The target is a STAS domain-containing protein from Ferrimonas.

Target sequence: MSLQVSLQGSSLKLVGQLTVAEVEQHWPVPEHWFGGKAQQLDLALVDNVDSAGLAWLLELESRQQAAQGEFEWLHCSPKLTQLMTLYDLSLKQQRLVAKTTS

Starting nanobody, numbered sequentially along the chain: EVQLVESGGGLVQPGGSLRLSCAASGRSFSAFTMAWFRQAPGQEREFVAGILGRSGRTLYADSVRGRFTNSRDNSKNTLYLQMNSLRAEDTAVYYCAAALIIIYVNDEYIFFLQYWGQGTLVTVSS

Predicted structure:
Amino acid sequence: MSLQVSLQGSSLKLVGQLTVAEVEQHWPVPEHWFGGKAQQLDLALVDNVDSAGLAWLLELESRQQAAQGEFEWLHCSPKLTQLMTLYDLSLKQQRLVAKTTS
Amino acid sequence: EVQLVESGGGLVQPGGSLRLSCAASGRSFSAFTMAWFRQAPGQEREFVAGILGRSGRTLYADSVRGRFTNSRDNSKNTLYLQMNSLRAEDTAVYYCAAALIIIYVNDEYIFFLQYWGQGTLVTVSS
Repeated sequence: MSLQVSLQGSSLKLVGQLTVAEVEQHWPVPEHWFGGKAQQLDLALVDNVDSAGLAWLLELESRQQAAQGEFEWLHCSPKLTQLMTLYDLSLKQQRLVAKTTS
Repeated sequence: EVQLVESGGGLVQPGGSLRLSCAASGRSFSAFTMAWFRQAPGQEREFVAGILGRSGRTLYADSVRGRFTNSRDNSKNTLYLQMNSLRAEDTAVYYCAAALIIIYVNDEYIFFLQYWGQGTLVTVSS
């Protein structure tokens, strides 16, 4: 499954596979994804992710933050959430959970 | 270099009020998610209140909802926590933090926090 990326309103929507072969096909990342109206990474249609895919997502976040913004990551799969937890431990960052009871 | 510095802690009687400040430097945080966490002796740090960067939406732990107000002054790069109707269980070190990554899943926010202040002590005691 190939990786397709589209900016739909404020949402950067990812479809397909976030694996080494697929993310290499999206290099360099387009500048127009960052700093504008994009505010979310929508991962609902991502079928698979590996450590290379996570690294690529972190590059997107880094580019967005350099452009004075951030992404809200939506619909992370259980596998991606597990990889994020391992990544957080390796970077010695703290993971804390807050409920959306607002 | 990025720094977060909390201030405004102190000793207060139950029912009293305090206002905490978190002065940020090294970069602008006007569009980034920032939050307050607290840690009582022998406990893990717990979420208190947050402001989401994109929407400006405020989030509160159930234990402080209606009593605490989180706000931000972007011109001063400063986050505030107004704490009213303080109770003994609010006694803790309060930390300001800024997220690296924000995940929304299963009606919960997961914060991967990169920047932390050193904390300010709040003691609620008669």

All structures and binding outcomes here come from a prediction model, not from experiments.

The first mutant, Y109→Q in the nanobody's CDR3, is predicted to bind worse than the baseline, which is the best design so far. The tyrosine hydrogen-bonds to target E72, rests against T100 and pairs its backbone with A98. Glutamine can also form hydrogen bonds, but the mutant has no reliable placement, suggesting that the ring's shape or reach matters.

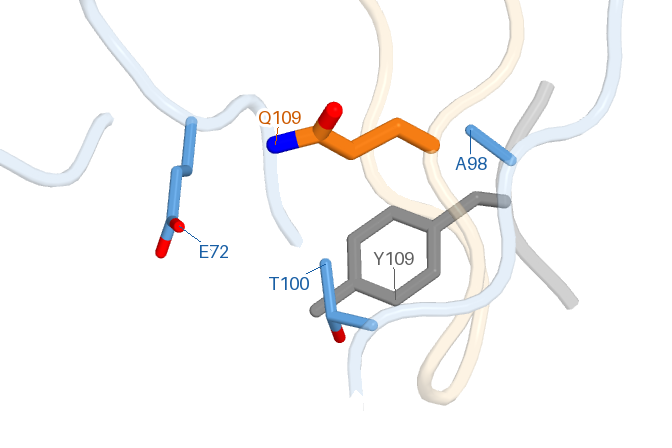
Y109→Q near target E72, A98 and T100, with the old side chain gray, the new one orange and target residues blue. These views use one predicted model apiece and draw its polar contacts as dashes; a bond that most other predictions lack is treated as absent in the text.

With A99→Q + I102→Y + Y109→N, all in CDR3, computed binding goes down. Binder A99 has no steady target contact, while I102 touches target E70 and pairs with the backbone of W73. The mutant's position is uncertain. Losing the ring at 109 again may contribute, as may the added bulk at 99 and 102.

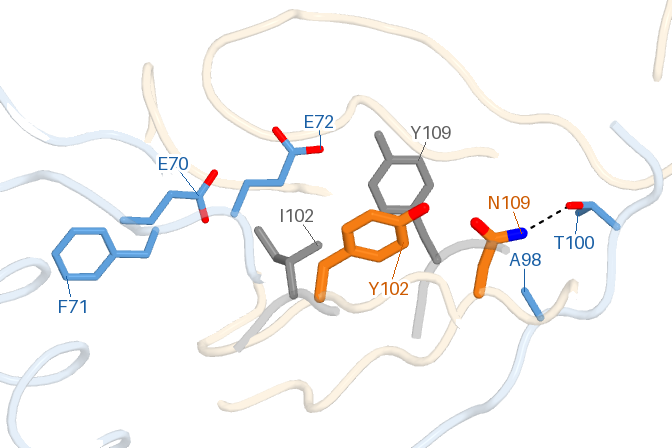
Y109→N and I102→Y beside target E70, E72, A98 and T100.

The CDR3 pair Y104→F + F112→Y is expected to reduce affinity. Binder Y104 pairs with the backbone of target W73 and lies against L74 and T100, while F112 meets M84, D88 and R95. One ring loses a hydroxyl and the other gains one. No dependable complex emerges, and the old contacts do not explain why.

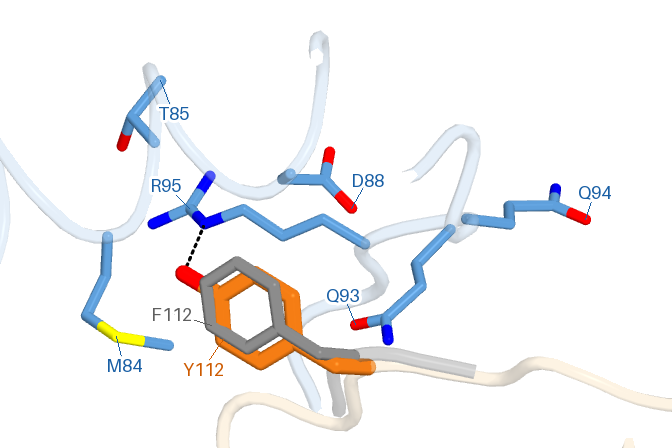
F112→Y among target M84, D88, Q93 and R95.

Y104→W alone is predicted to bind worse, and the model cannot settle on a placement. Tryptophan could in principle keep the backbone bond to target W73, so its larger ring may fit poorly beside L74 and T100. Since the phenylalanine mutant also fell, aromatic character alone may not be enough here.

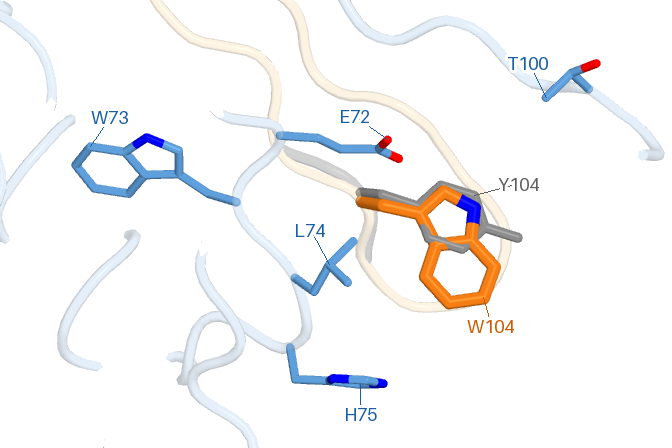
Y104→W next to target W73, L74 and T100.

For L100→V + I102→V + F112→Y in CDR3, computed binding goes up. Binder V100 keeps the backbone hydrogen bond to target Q65 and adds contact with Q93. V102 gives up contact with target E70 but still pairs with W73. Y112 stays against target M84 and R95 and now hydrogen-bonds to the arginine, a plausible use for its hydroxyl. However, F112→Y was also in a losing mutant, so it cannot take the credit alone. All three substitutions enter the baseline.

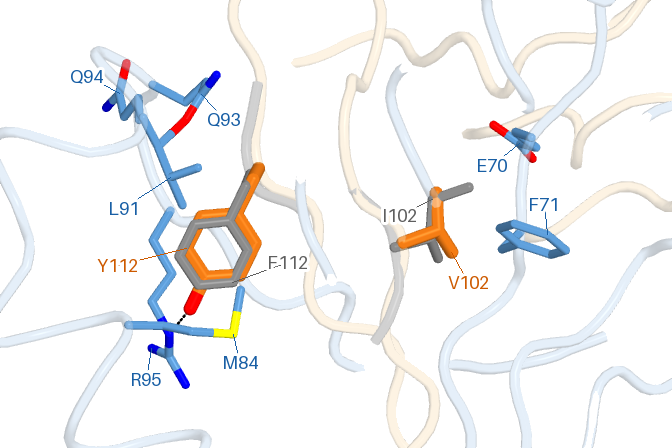
F112→Y and I102→V with target E70, M84, Q93 and R95.

I101→R, in CDR3, is expected to enhance affinity. The isoleucine sits against target W73 and M84. Arginine keeps both contacts and forms salt bridges with E61 and D88, on the target's helices. It seems well suited to a greasy patch bordered by acids, with a hydrocarbon stem for the patch and a positive tip for the rim. The gain comes even though binder Y109 loses its hold on target E72 and Y112 leaves M84. R101 is carried forward.

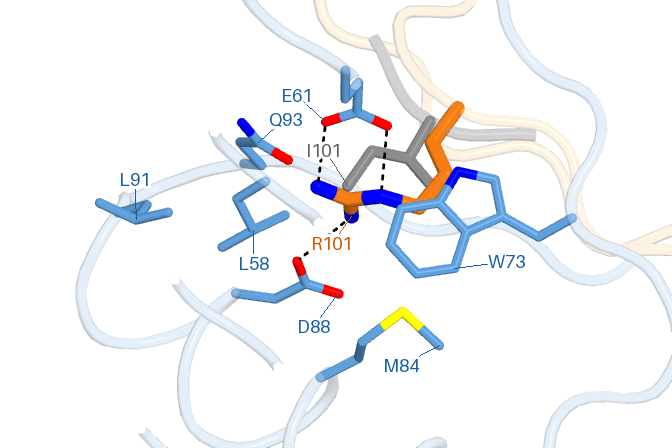
I101→R amid target E61, W73, M84 and D88.

Computed binding for D107→H + F111→Y, both in CDR3, goes down sharply. Binder D107 only grazes target T100, whereas F111 pairs with the backbone of L96 and covers A98. The mutant cannot be placed reliably. A hydroxyl may be unwelcome at that nonpolar contact, though losing the charge at 107 could also be responsible.

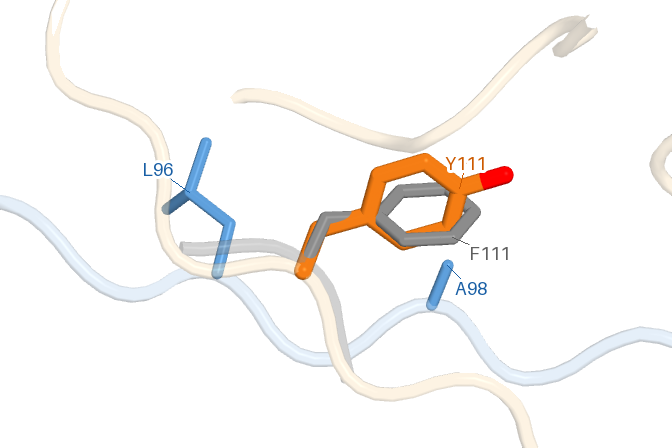
F111→Y, laid onto the earlier design's pose, beside target L96 and A98.

The CDR3 mutant Y109→W + I110→E + L113→N is predicted to bind far worse, with no well-defined complex. In the baseline, Y109 and L113 pair with the backbones of target A98 and Q94, while I110 leans on R95 and L113 on L96. Glutamate might seem a good partner for an arginine, but making two hydrophobic side chains polar while enlarging a third could disrupt the whole paired stretch.

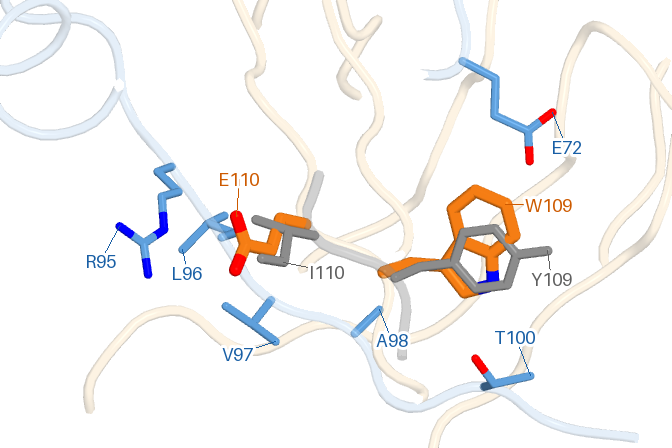
Y109→W and I110→E along target E72, R95, V97 and A98.

Y112→R is expected to reduce affinity. The tyrosine contacts target D88 and R95 and hydrogen-bonds to the latter. Arginine touches only Q93, forming no salt bridge with D88, and binder V100 loses its bond to target Q65. A positive charge may be uncomfortable so near target R95 and the binder's own R101.

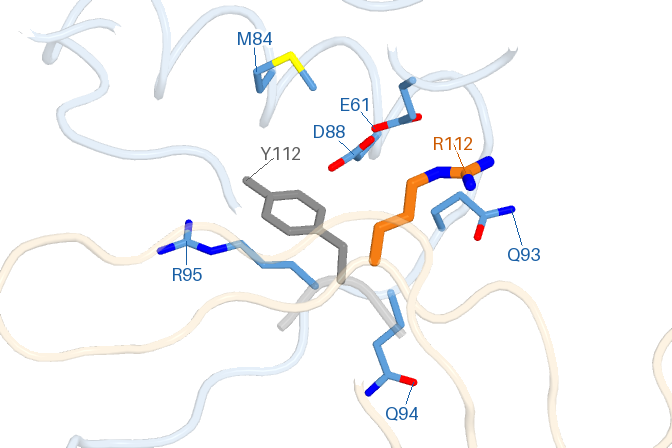
Y112→R near target D88, Q93 and R95.

With S28→T in CDR1 + I103→N in CDR3, computed binding goes down steeply and the placement becomes uncertain. Binder S28 merely brushes target Q68, but I103 nestles against W73, C76 and M84. The likelier cause is the asparagine, whose amide would give up water for a largely nonpolar pocket, although the substitutions are not tested separately.

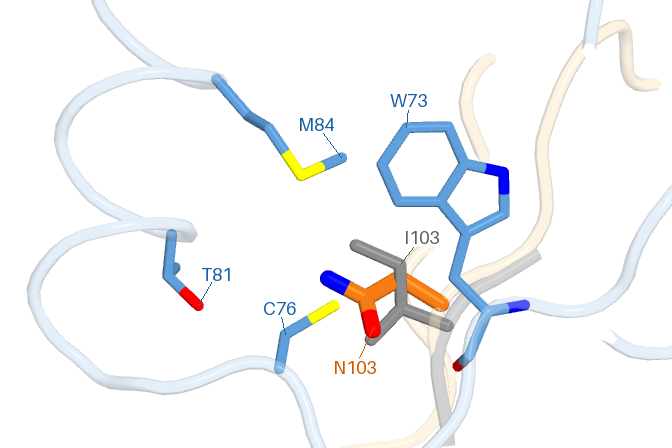
I103→N facing target W73, C76 and M84.

T33→Y, in CDR1, is predicted to bind much worse. The threonine hydrogen-bonds to target E70 through both its backbone and its side chain. Tyrosine also has a hydroxyl, but at the far end of a large ring, and no convincing complex forms. This site probably needs a donor close to the backbone.

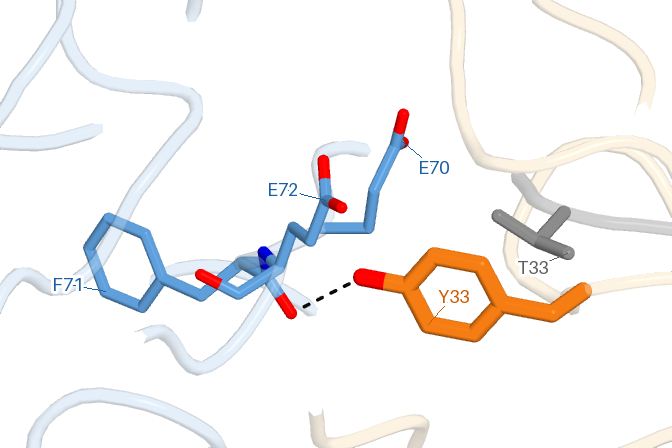
T33→Y beside target E70, F71 and E72.

A31→G + F32→H in CDR1 + R101→M in CDR3 is expected to reduce affinity greatly, and the nanobody finds no clear position. Binder A31 skims the target's 68–70 loop, and F32 lies against Q65, Q68 and G69. Methionine at 101 could preserve the nonpolar contacts but not the salt bridges to target E61 and D88. That loss probably matters, and the CDR1 changes may add to it.

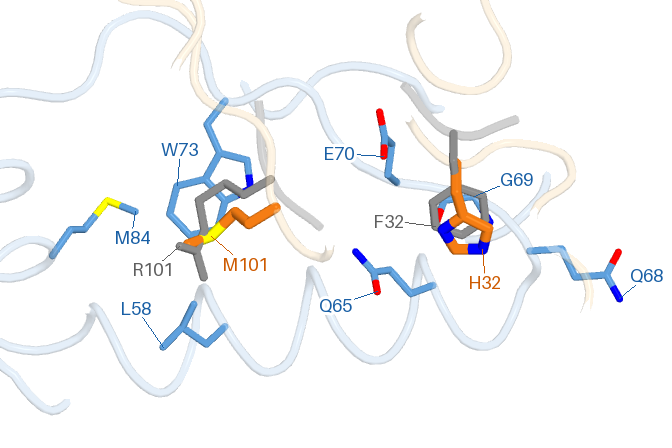
R101→M and F32→H with target Q65, Q68, W73 and M84.

For L59→G in CDR2 + V102→T + Y109→G in CDR3, computed binding goes down a long way. Binder L59 hardly reaches target S102, while V102 and Y109 pair with the backbones of W73 and A98. The mutant's placement is unresolved. Backbone bonds need no particular side chain, but glycine's flexibility may loosen the conformation that presents them.

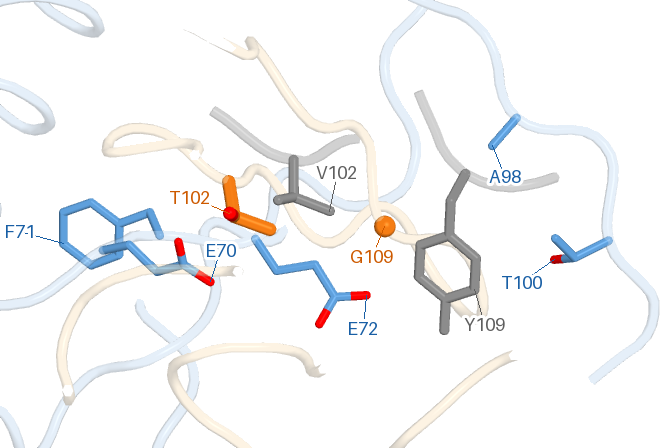
Y109→G and V102→T, laid onto the earlier design's pose, near target E70, E72 and A98.

The mutant R54→S in CDR2 + Y112→V in CDR3 is predicted to bind far better. The long arginine reaches the backbone of target G36 and touches Q39. Serine instead lies close against target Q39, E70 and E72, bonding to the first two through its backbone and to E72 through its hydroxyl. V112 gives up the bond to target R95 and sits against D88 and Q93. Nearby, binder A31 replaces F32 against target Q68 and G69, and framework D62 gains a backbone bond with target T100. A closer CDR2 fit is a plausible explanation, though neither substitution is isolated. Both join the baseline.

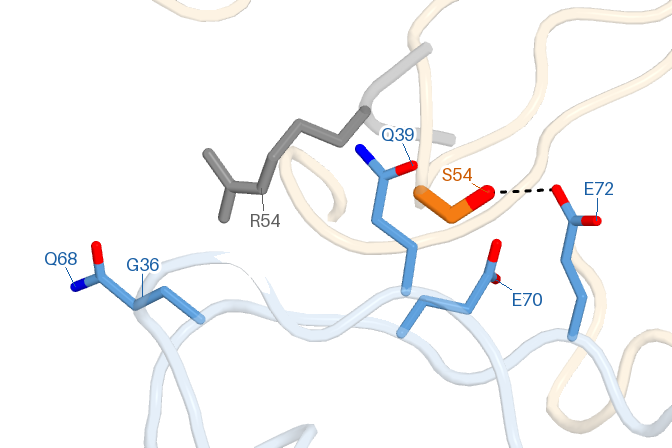
R54→S with target G36, Q39, E70 and E72.

A31→G in CDR1 + L113→W in CDR3 is expected to reduce affinity substantially. Without its methyl group, binder residue 31 loses target Q68 and G69, and F32 returns to them. W113 still touches target L96 but no longer pairs with the backbone of Q94. Binder S54 also loses its backbone bonds to target Q39 and E70, suggesting that the disturbance spreads beyond the substituted sites.

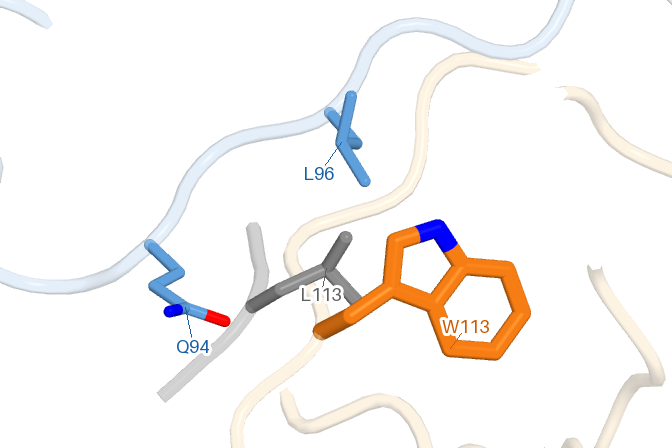
L113→W beside target Q94 and L96.

With G53→N in CDR2 + F111→I in CDR3, computed binding goes down markedly. Binder G53 bonds to target E70 through its backbone, whereas asparagine only touches it, and neighboring S54 loses its backbone bonds to Q39 and E70. This turn may have no room for a side chain. I111 keeps its backbone pairing with target L96 but shifts its side-chain contact from A98 to L96, which could also be costly.

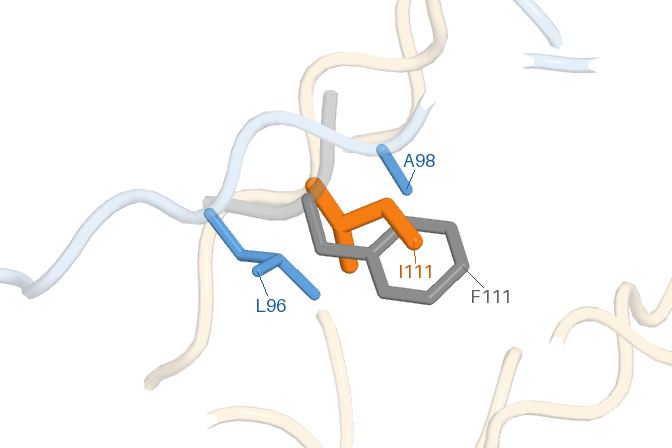
F111→I next to target L96 and A98.

V102→I + I110→V + F111→L, all in CDR3, is predicted to bind better. The restored I102 contacts target E70 and E72 while still pairing with W73. V110 has only a light touch on target R95 through V97. L111, unlike isoleucine there, keeps the contact with target A98 as well as the L96 pairing, so a ring appears unnecessary. Binder E108 also gains hydrogen bonds to target T100 and T101. The substitutions share the credit, and all are kept.

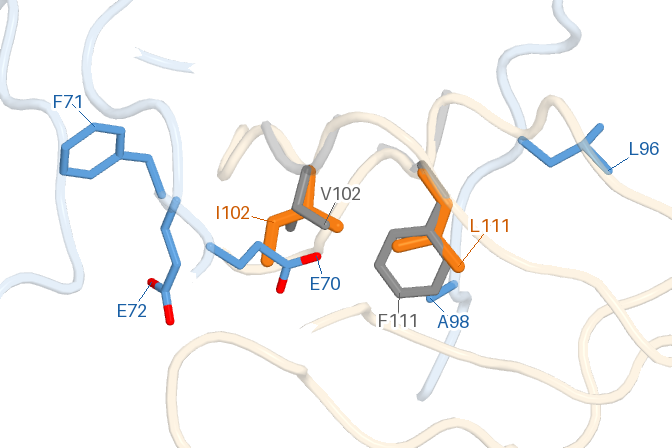
V102→I and F111→L with target E70, E72, L96 and A98.

This last mutant is the best overall and is predicted to bind far better than the start, with a confidently modelled interface. It carries R54→S + L100→V + I101→R + I110→V + F111→L + F112→V.

Final sequence: EVQLVESGGGLVQPGGSLRLSCAASGRSFSAFTMAWFRQAPGQEREFVAGILGSSGRTLYADSVRGRFTNSRDNSKNTLYLQMNSLRAEDTAVYYCAAAVRIIYVNDEYVLVLQYWGQGTLVTVSS

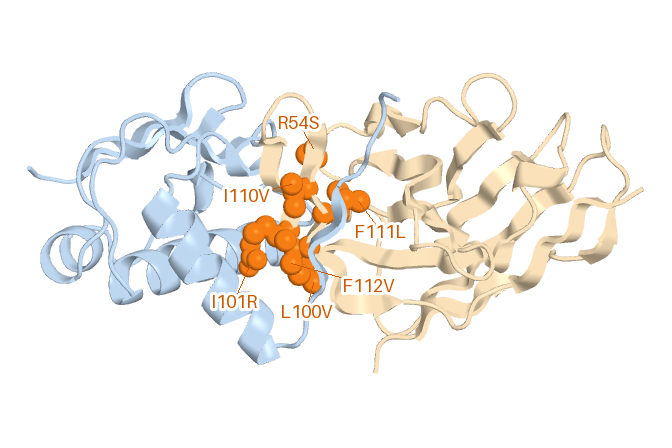
The final complex, with the target pale blue, the binder pale orange and side chains that differ from the start as orange spheres.

The predictions favor a CDR3 that pairs its backbone with two stretches of the target: binder 102 and 104 with target W73, and binder 109, 111 and 113 with target A98, L96 and Q94. They favor tyrosine at 104 and 109, isoleucine or valine at 102, and leucine at 113. Binder 111 does well with leucine or phenylalanine over target A98, and 112 with a neutral residue such as valine. Framework F37, F47 and W116 complete the cover over target L96 and A98.

Beside target W73, the modelled preference is for hydrophobic I103 and for arginine at 101, whose salt bridges to target E61 and D88 accompany the one gain traced to a single substitution. Around target E70 and E72, small residues are favored: binder T33, G53 and S54 supply short-range hydrogen bonds, with A31 against the adjoining loop.

The predictions argue against a larger ring at binder 104, a bulky side chain at 33, arginine at 112 and giving up tyrosine at 109. With less certainty, since these changes came in combinations, they also disfavor polar residues at 103 and 113, tryptophan at 113, glycine at 31 and a side chain at 53.